# Nanobody substitutions against a G-D-S-L family lipolytic protein

The target, a G-D-S-L family lipolytic protein from Bacteroidota: MKYNRLIAFILFLAFHFPVLAQENEHHFANAIREFREIDKTNPPKPGSVLFIGSSSFTIWTDLEKYFPDIDIINRAFGGSTLSDQIYFAGDVVFPYLPRQIVIYCGENDLAFDDQLTTDEVFERFLTLYKIIRSELPDVSVLYVSMKPSPDRWHLAERFYEANRRIQRFIDEEQSLIYIDIWDSMLDSNGNPDPSLFLEDMLHMNEKGYDIWKKALEDKLIK

The starting binder, a nanobody (VHH): QVQLQESGGGLVQPGGSLRLSCAASGSIFFIQLMGWYRQAPGKQREQVATITYGGITNYADSVKGRFTISRDNAKNTVYLQMNSLKPEDTAVYYCNAKAFTSPYDMEESWGQGTQVTVSS

The two are predicted to dock like this:
């Protein structure tokens, strides 16, 4: 589960960081530079399927095993919001020239800011989508709905409303597909199914990821 | 690294109460799960109680109804209120946290432990 830290390369990269002092003040700047170092040592194949977003993708460390016939790049970073995805799109999306982008993000936006409205979350999603479409006019984009989880169930109405708002926009777009995982993650009483989650009741176990695999497998471009 | 500092242990008579505290410090991005474990001499360490960031609790059957776990997310602190203490609750109590220390690194951390002794 823990990412390998390139201790020797991290010290070598710190040699370059004084030139980029503005990026070091953003709390994700080091995480993004780590992606650059991974790319140097293991250059990704152009035209792959790119996963971006927050911790549900970050923790999916065996993602490639779920889709063995698909070239996958995972550049999600945990704790990120749609605003972070917008800020770093030039770092985590465009260098990879993907044929398809899979997005999971928006949950943290609402979880970290109880004043943020569902319309504002939608506007962040729309901004991210427009930036992507402007730079990659033909790329296929999938958006995975925010999930119901026991730990964040007090946010359920806001998650559901934001999901519906995003879905209504996507239903009008040719190259944008909504992947709905909400109902499949509920138990028979309409509550989040706790058997799909790790001990923190927020992040998924293998059963939860099997649901996401099933929702995605016929939509990913081979 | 996340450091965990326990406090509140001690000697108490059966039926008494103690309140344990554990403060997390260091490189903390987000603490998903905090908890208390205990180890009596000659026994394996066992889970006593856990609490998620959102407040979902889990208790060992042996302490259910007598112990209450709570957390203060702003202070990164977890508490264990122990009531109706029994001699079999005598153990070293350890704080545990599962946390992101960065967007990529999840760590499990343990405190050094605090002794609780219930003398019959």
């Amino acid at each position: 589960m823990k990412y390998n830290r390139l201790i020797a390369f991290i010290l070598f990269l710190a040699f370059h960081f004084p030139v980029l002092a503005q990026e070091n003040e953003h709390h994700f700047a080091n995480a993004i530079r780590e992606f650059r170092e991974i790319d140097k040592t293991n250059p990704p194949k152009p035209g792959s399927v790119l996963f971006i977003g927050s911790s549900s993708f970050t923790i999916w460390t065996d993602l490639e095993k779920y889709f063995p016939d698909i070239d996958i790049i995972n550049r999600a970073f945990g704790g990120s919001t749609l605003s972070d995805q917008i800020y770093f799109a030039g770092d985590v999306v465009f260098p990879y020239l993907p044929r398809q982008i899979v997005i999971y993000c928006g949950e943290n936006d609402l979880a970290f800011d109880d004043q943020l409205t569902t319309d504002e979350v939608f506007e962040r999603f729309l901004t991210l989508y427009k930036i992507i479409r402007s730079e990659l006019p033909d790329v296929s984009v999938l958006y995975v709905s925010m999930k119901p989880s026991p730990d964040r169930w007090h946010l359920a109405e806001r998650f559901y409303e934001a999901n519906r708002r995003i879905q209504r926009f996507i239903d009008e777009e040719q190259s944008l597909i909504y992947i709905d995982i909400w109902d499949s993650m509920l138990d028979s009483n309409g509550n989040p199914d706790p058997s799909l989650f790790l001990e923190d009741m927020l992040h998924m176990n293998e059963k939860g990821y099997d649901i996401w695999k099933k929702a995605l497998e016929d939509k990913l471009i081979k | 690294q996340v450091q965990l500092q326990e406090s509140g242990g001690g000697l108490v008579q059966p039926g008494g109460s103690l309140r344990l505290s554990c403060a997390a410090s260091g490189s903390i991005f987000f603490i998903q799960l905090m908890g208390w474990y205990r180890q009596a001499p000659g026994k394996q360490r066992e889970q006593v109680a856990t609490i998620t960031y959102g407040g979902i609790t889990n208790y060992a059957d042996s302490v259910k109804g007598r112990f209450t776990i709570s957390r203060d997310n702003a202070k990164n602190t977890v508490y264990l209120q122990m009531n109706s203490l029994k001699p079999e609750d005598t153990a070293v109590y350890y704080c545990n946290a599962k946390a992101f220390t960065s967007p990529y690194d999840m760590e499990e951390s343990w405190g050094q432990g605090t002794q609780v002794t219930v003398s019959s």

The site combined an acidic patch (target D151, E199 and D200) with nonpolar side chains such as F28, I59, P150 and M201. The nanobody met it with all three binding loops, CDR1, CDR2 and CDR3. Residues are numbered sequentially along each chain, not by an antibody scheme.

All structures and binding outcomes here were predicted by computation, and none was measured in an assay. Each trial altered the baseline, meaning the best design so far, and was compared with it.

## Trial 1: I56G+Y104L

Binder I56 in CDR2 rested against target P150 and M201. Binder Y104 in CDR3 touched target A31, F35 and F77 and hydrogen-bonded to the A31 backbone. Replacing both was predicted to destabilize the complex greatly. No reliable pose emerged, and lost nonpolar surface at either position could have been responsible.

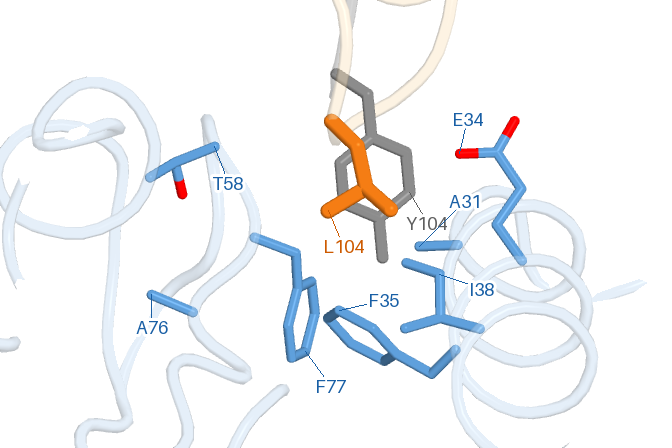
Y104L near target A31, F35 and F77, with the old side chain gray, the new one orange and target residues blue. Each close-up shows one of several predicted models, with close polar atoms joined by dashes; only those that persist from model to model count as bonds in the text.

## Trial 2: T52N

In CDR2, binder T52 hydrogen-bonded to target D151 and lay against D200 and M201. Asparagine here was predicted to be strongly destabilizing. The binder could not be placed with confidence, but asparagine's longer reach and different shape may have suited this spot poorly.

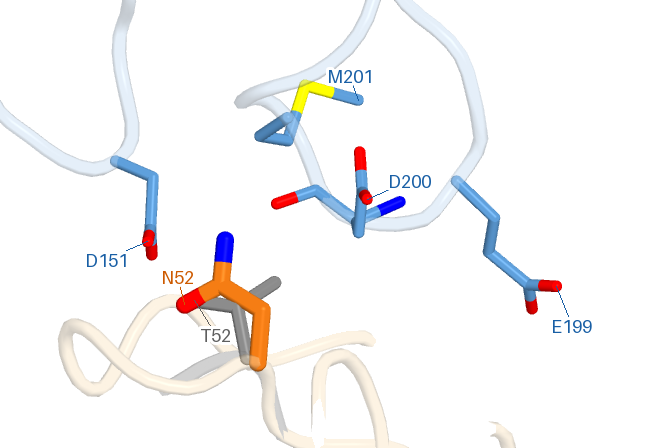
T52N laid onto the baseline pose, beside target D151, D200 and M201.

## Trial 3: T52S+D105Y

Binder T52, the partner of target D151, became serine, while CDR3's D105, which had no steady contact, became tyrosine. The prediction was a less stable complex, with an uncertain pose. Serine kept a hydroxyl, so threonine's methyl group may have mattered, although D105Y could equally have caused the loss.

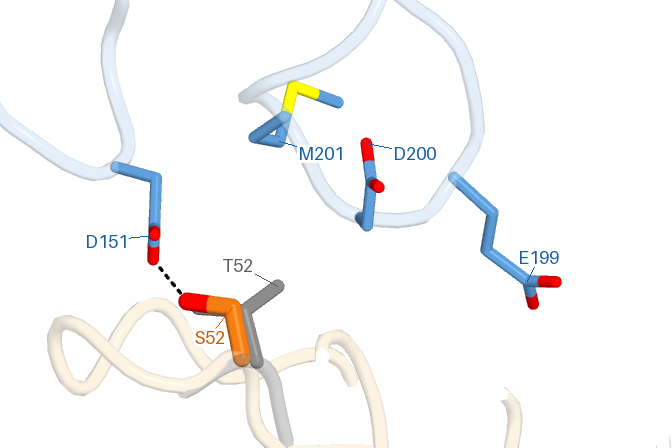
T52S beside target D151, D200 and M201.

## Trial 4: F100Y

Binder F100 in CDR3 nestled against target S55, I59 and H203. Adding a hydroxyl to its ring was predicted to destabilize the complex severely. The new contacts could not be established, but a polar group at the ring's tip may have been buried without a partner.

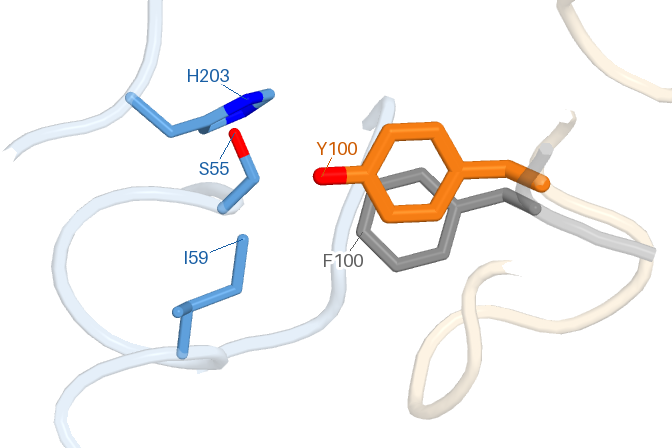
F100Y among target S55, I59 and H203.

## Trial 5: G54R

Binder G54 in CDR2 hydrogen-bonded through its backbone to target D151. Arginine brought a large predicted destabilization and no dependable pose. Glycine allows close approach and unusual backbone angles, so a long side chain plausibly crowded the target or distorted the loop. The starting design remained the baseline.

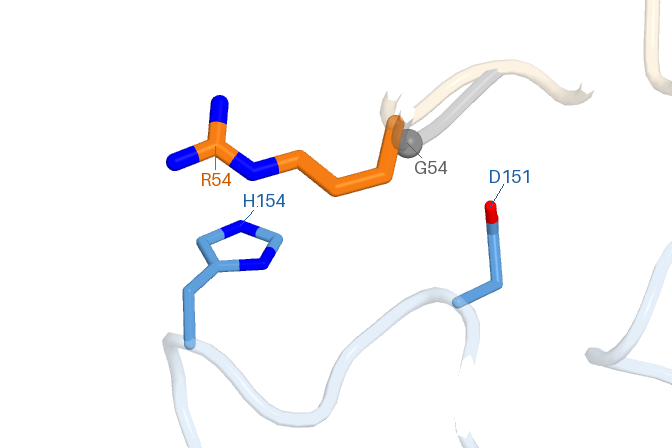
G54R laid onto the baseline pose, near target D151 and H154.

## Trial 6: F29R+S102A

Binder F29 in CDR1 leaned on target F28 and G79, whereas binder S102 in CDR3 had no consistent partner. Together the substitutions were predicted to stabilize the complex greatly, and both entered the baseline.

R29 hydrogen-bonded to target H27 and the G79 backbone, formed a salt bridge with D84 and touched F112. Binder A102 made no steady contact. The pose shifted, separating binder T52 from target M201 and costing binder P103 its contact with target F28 and backbone bond to G78. Arginine's polar contacts offered a plausible explanation, but neither substitution was tested alone.

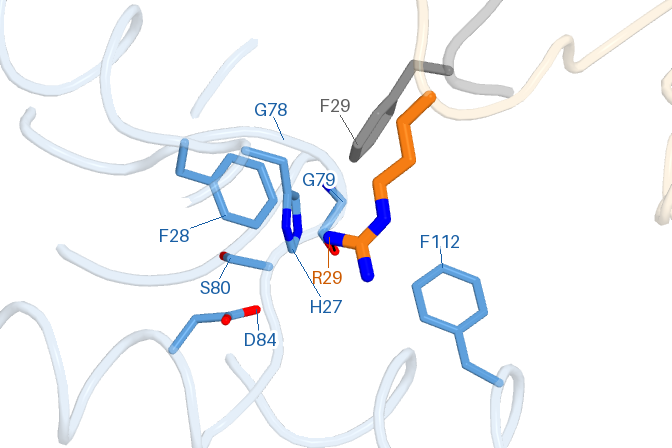
F29R among target H27, G79, D84 and F112.

## Trial 7: L33N+K98G

Two binder residues met target E199: L33 in CDR1 by packing, and K98 in CDR3 through a salt bridge. Changing both was predicted to destabilize the complex sharply, so the baseline stood. The pose was unresolved. Glycine could not have kept the salt bridge, though losing leucine's packing may also have contributed.

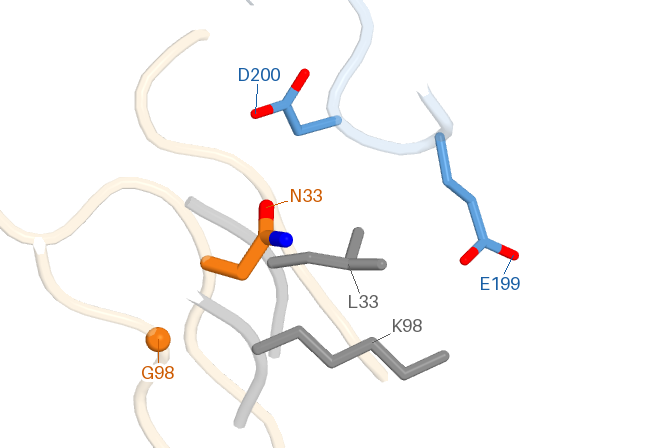
L33N+K98G near target E199 and D200.

## Trial 8: P103R

In the shifted pose, binder P103 in CDR3 had no lasting target contact. Arginine was predicted to stabilize the complex and was carried forward.

R103 lay against E34 on a target helix and formed a salt bridge with it, the likely source of the gain. Elsewhere, binder T52 regained target M201, while binder R29 lost its salt bridge to target D84.

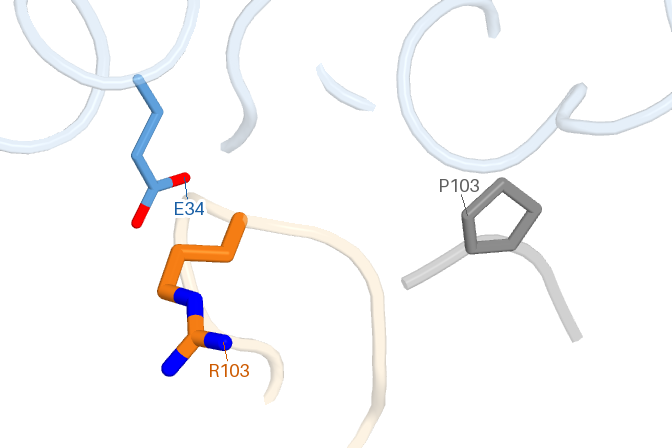
P103R beside target E34, with the old binder laid onto the new pose.

## Trial 9: T50E+A102L

Binder T50 in CDR2 only grazed target E199. Binder A102 by now touched target F28 and shared a backbone hydrogen bond with G78. A marked destabilization was predicted for the pair, which was dropped.

E50 put a negative charge near target E199, and L102 met target N30 in place of F28 and G78. Charge repulsion, the lost backbone bond or both probably outweighed a new contact between binder L33 and target D200.

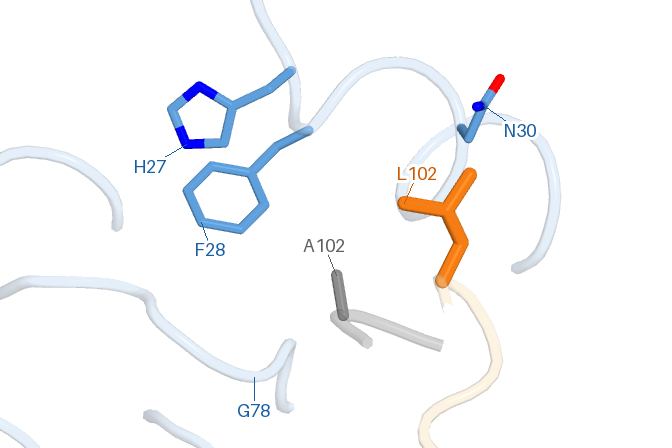
A102L near target F28, N30 and G78.

## Trial 10: L33R

Binder L33, which sat against target E199, became arginine. This was predicted to destabilize the complex heavily, and no trustworthy pose was found. Despite the opposite charge nearby, the space may have suited leucine's shape better than a long, charged side chain.

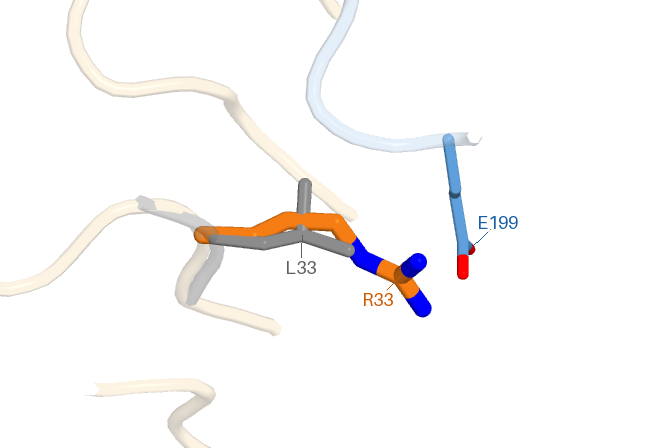
L33R laid onto the baseline pose, beside target E199.

## Trial 11: F30D+Y104G

Binder F30 in CDR1 contacted target F112, while binder Y104 now only brushed target I59. The modelled complex was stabilized, and this variant became the baseline.

D30 scarcely reached target F112, and G104 only skimmed target T58 and I59, so their own contacts did not explain the gain. Binder F100 picked up target L198, perhaps because CDR3 settled differently.

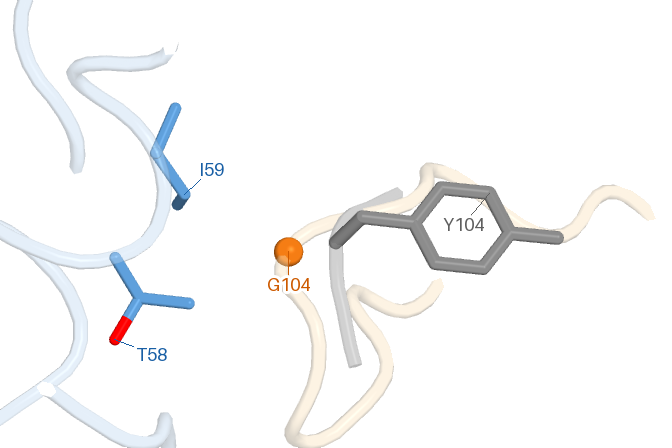
Y104G near target T58 and I59.

## Trial 12: R29F+L33S

Binder R29 hydrogen-bonded to target H27, and binder L33 still touched target E199. Restoring phenylalanine at 29 alongside serine at 33 was predicted to be highly destabilizing.

F29 rested on target F28, G79 and F112 without the hydrogen bond, S33 had no steady contact, and binder F100 lost target L198. The added nonpolar contact apparently failed to offset these losses, though the two substitutions' effects could not be separated.

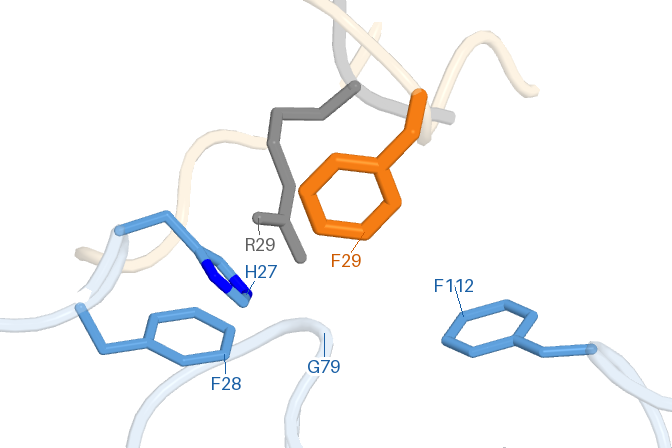
R29F among target H27, F28, G79 and F112.

## Trial 13: Q32I+L33I

In CDR1, binder Q32 lay against target D200 and H203, and its neighbor L33 against target E199. With isoleucine at both positions, predicted stability fell steeply.

I32 kept only target D200, while I33 retained target E199. Binder F100 lost target L198, although binder R103 gained target A31 and F35. Isoleucine branches close to the backbone, and two in a row may have fitted this loop poorly.

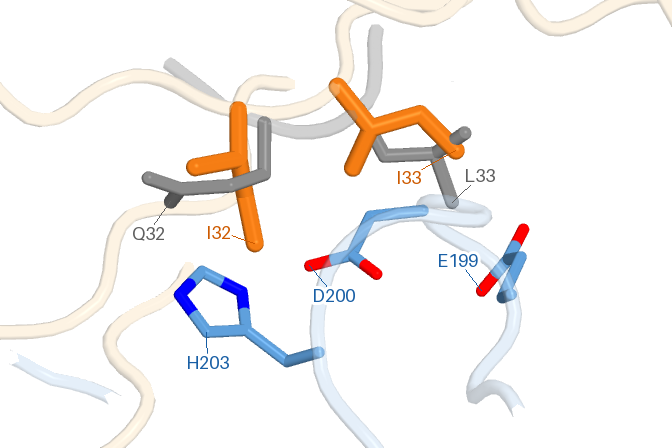
Q32I+L33I beside target E199, D200 and H203.

## Trial 14: F100L+R103F

Binder F100 touched target I59, L198 and H203, and binder R103 paired with target E34. These substitutions were predicted to destabilize the complex.

L100 kept target I59 and H203 but not L198. F103 contacted target N30, A31 and E34 without a salt bridge, and binder R29 lost its bond to target H27. Reduced packing at 100 or the missing polar contacts could have explained the decline.

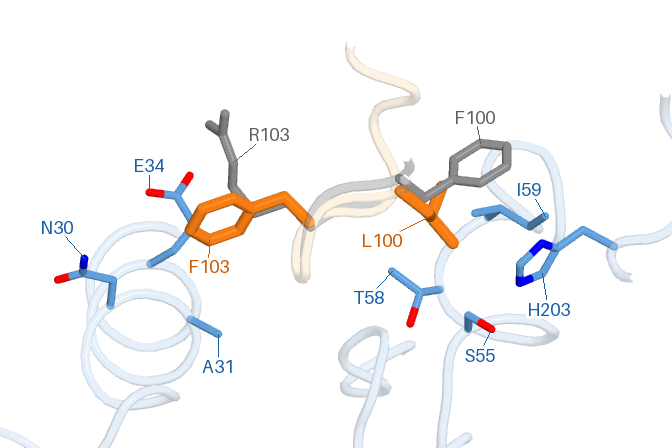
F100L+R103F near target N30, A31, E34, I59 and H203.

## Trial 15: I56R+F100W

Binder I56 sat on target P150 and M201, and binder F100 on target I59, L198 and H203. Enlarging both gave a predicted destabilization, leaving the baseline unchanged.

Both new residues kept those partners, and W100 added hydrogen bonds to target D200 and H203, so the contacts did not explain the result. One possibility was the cost of drawing arginine's charge out of water onto a nonpolar patch.

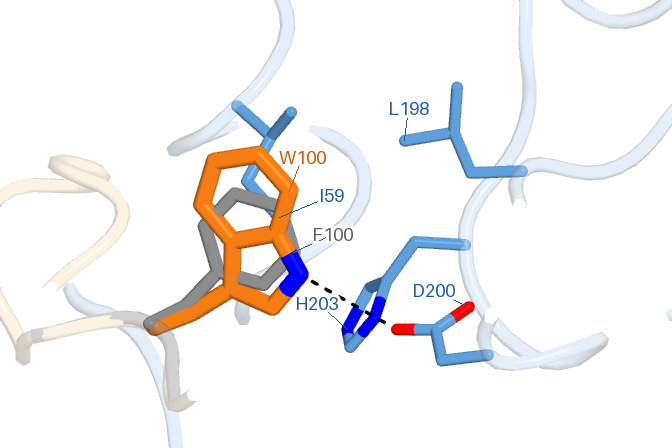
F100W among target I59, L198, D200 and H203.

## The final design: F29R+F30D+S102A+P103R+Y104G

The best design came from trial 11 and included the substitutions from trials 6 and 8. Its complex was predicted to be far more stable than the starting one, with a confidently modelled interface.

Its sequence: QVQLQESGGGLVQPGGSLRLSCAASGSIRDIQLMGWYRQAPGKQREQVATITYGGITNYADSVKGRFTISRDNAKNTVYLQMNSLKPEDTAVYYCNAKAFTARGDMEESWGQGTQVTVSS

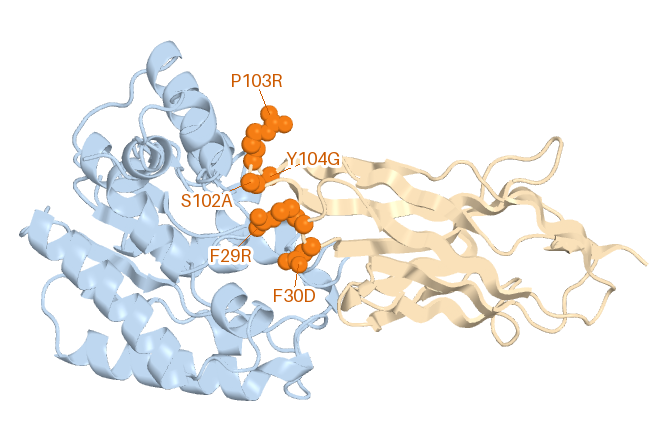
The whole final complex, with the target pale blue, the binder pale orange and side chains that differ from the start as orange spheres.

## What this target wants from a binder

Around the target's acidic patch, the predictions favored binder T52 and G54 for hydrogen bonds to target D151, glutamine at 32 against target D200 and H203, and leucine at 33 with lysine at 98 against target E199. They also favored nonpolar packing: isoleucine at 56 on target P150 and M201, and phenylalanine at 100 on target I59, L198 and H203.

Elsewhere they favored arginines at binder 29 and 103, reaching target H27 and E34, and a small residue at 102 whose backbone could bond to target G78. Binder D30 and G104 were favored together despite little direct contact. Single substitutions supported the preferences at 33, 52, 54, 100 and 103, while the rest relied on pairs.

The predictions argued against arginine at binder 33 or 54, asparagine at 52 and tyrosine at 100, and less certainly against an acidic residue at 50 or a bulky one at 102. A nearby target acid did not by itself make a positive charge favorable, since the side chain apparently also had to fit.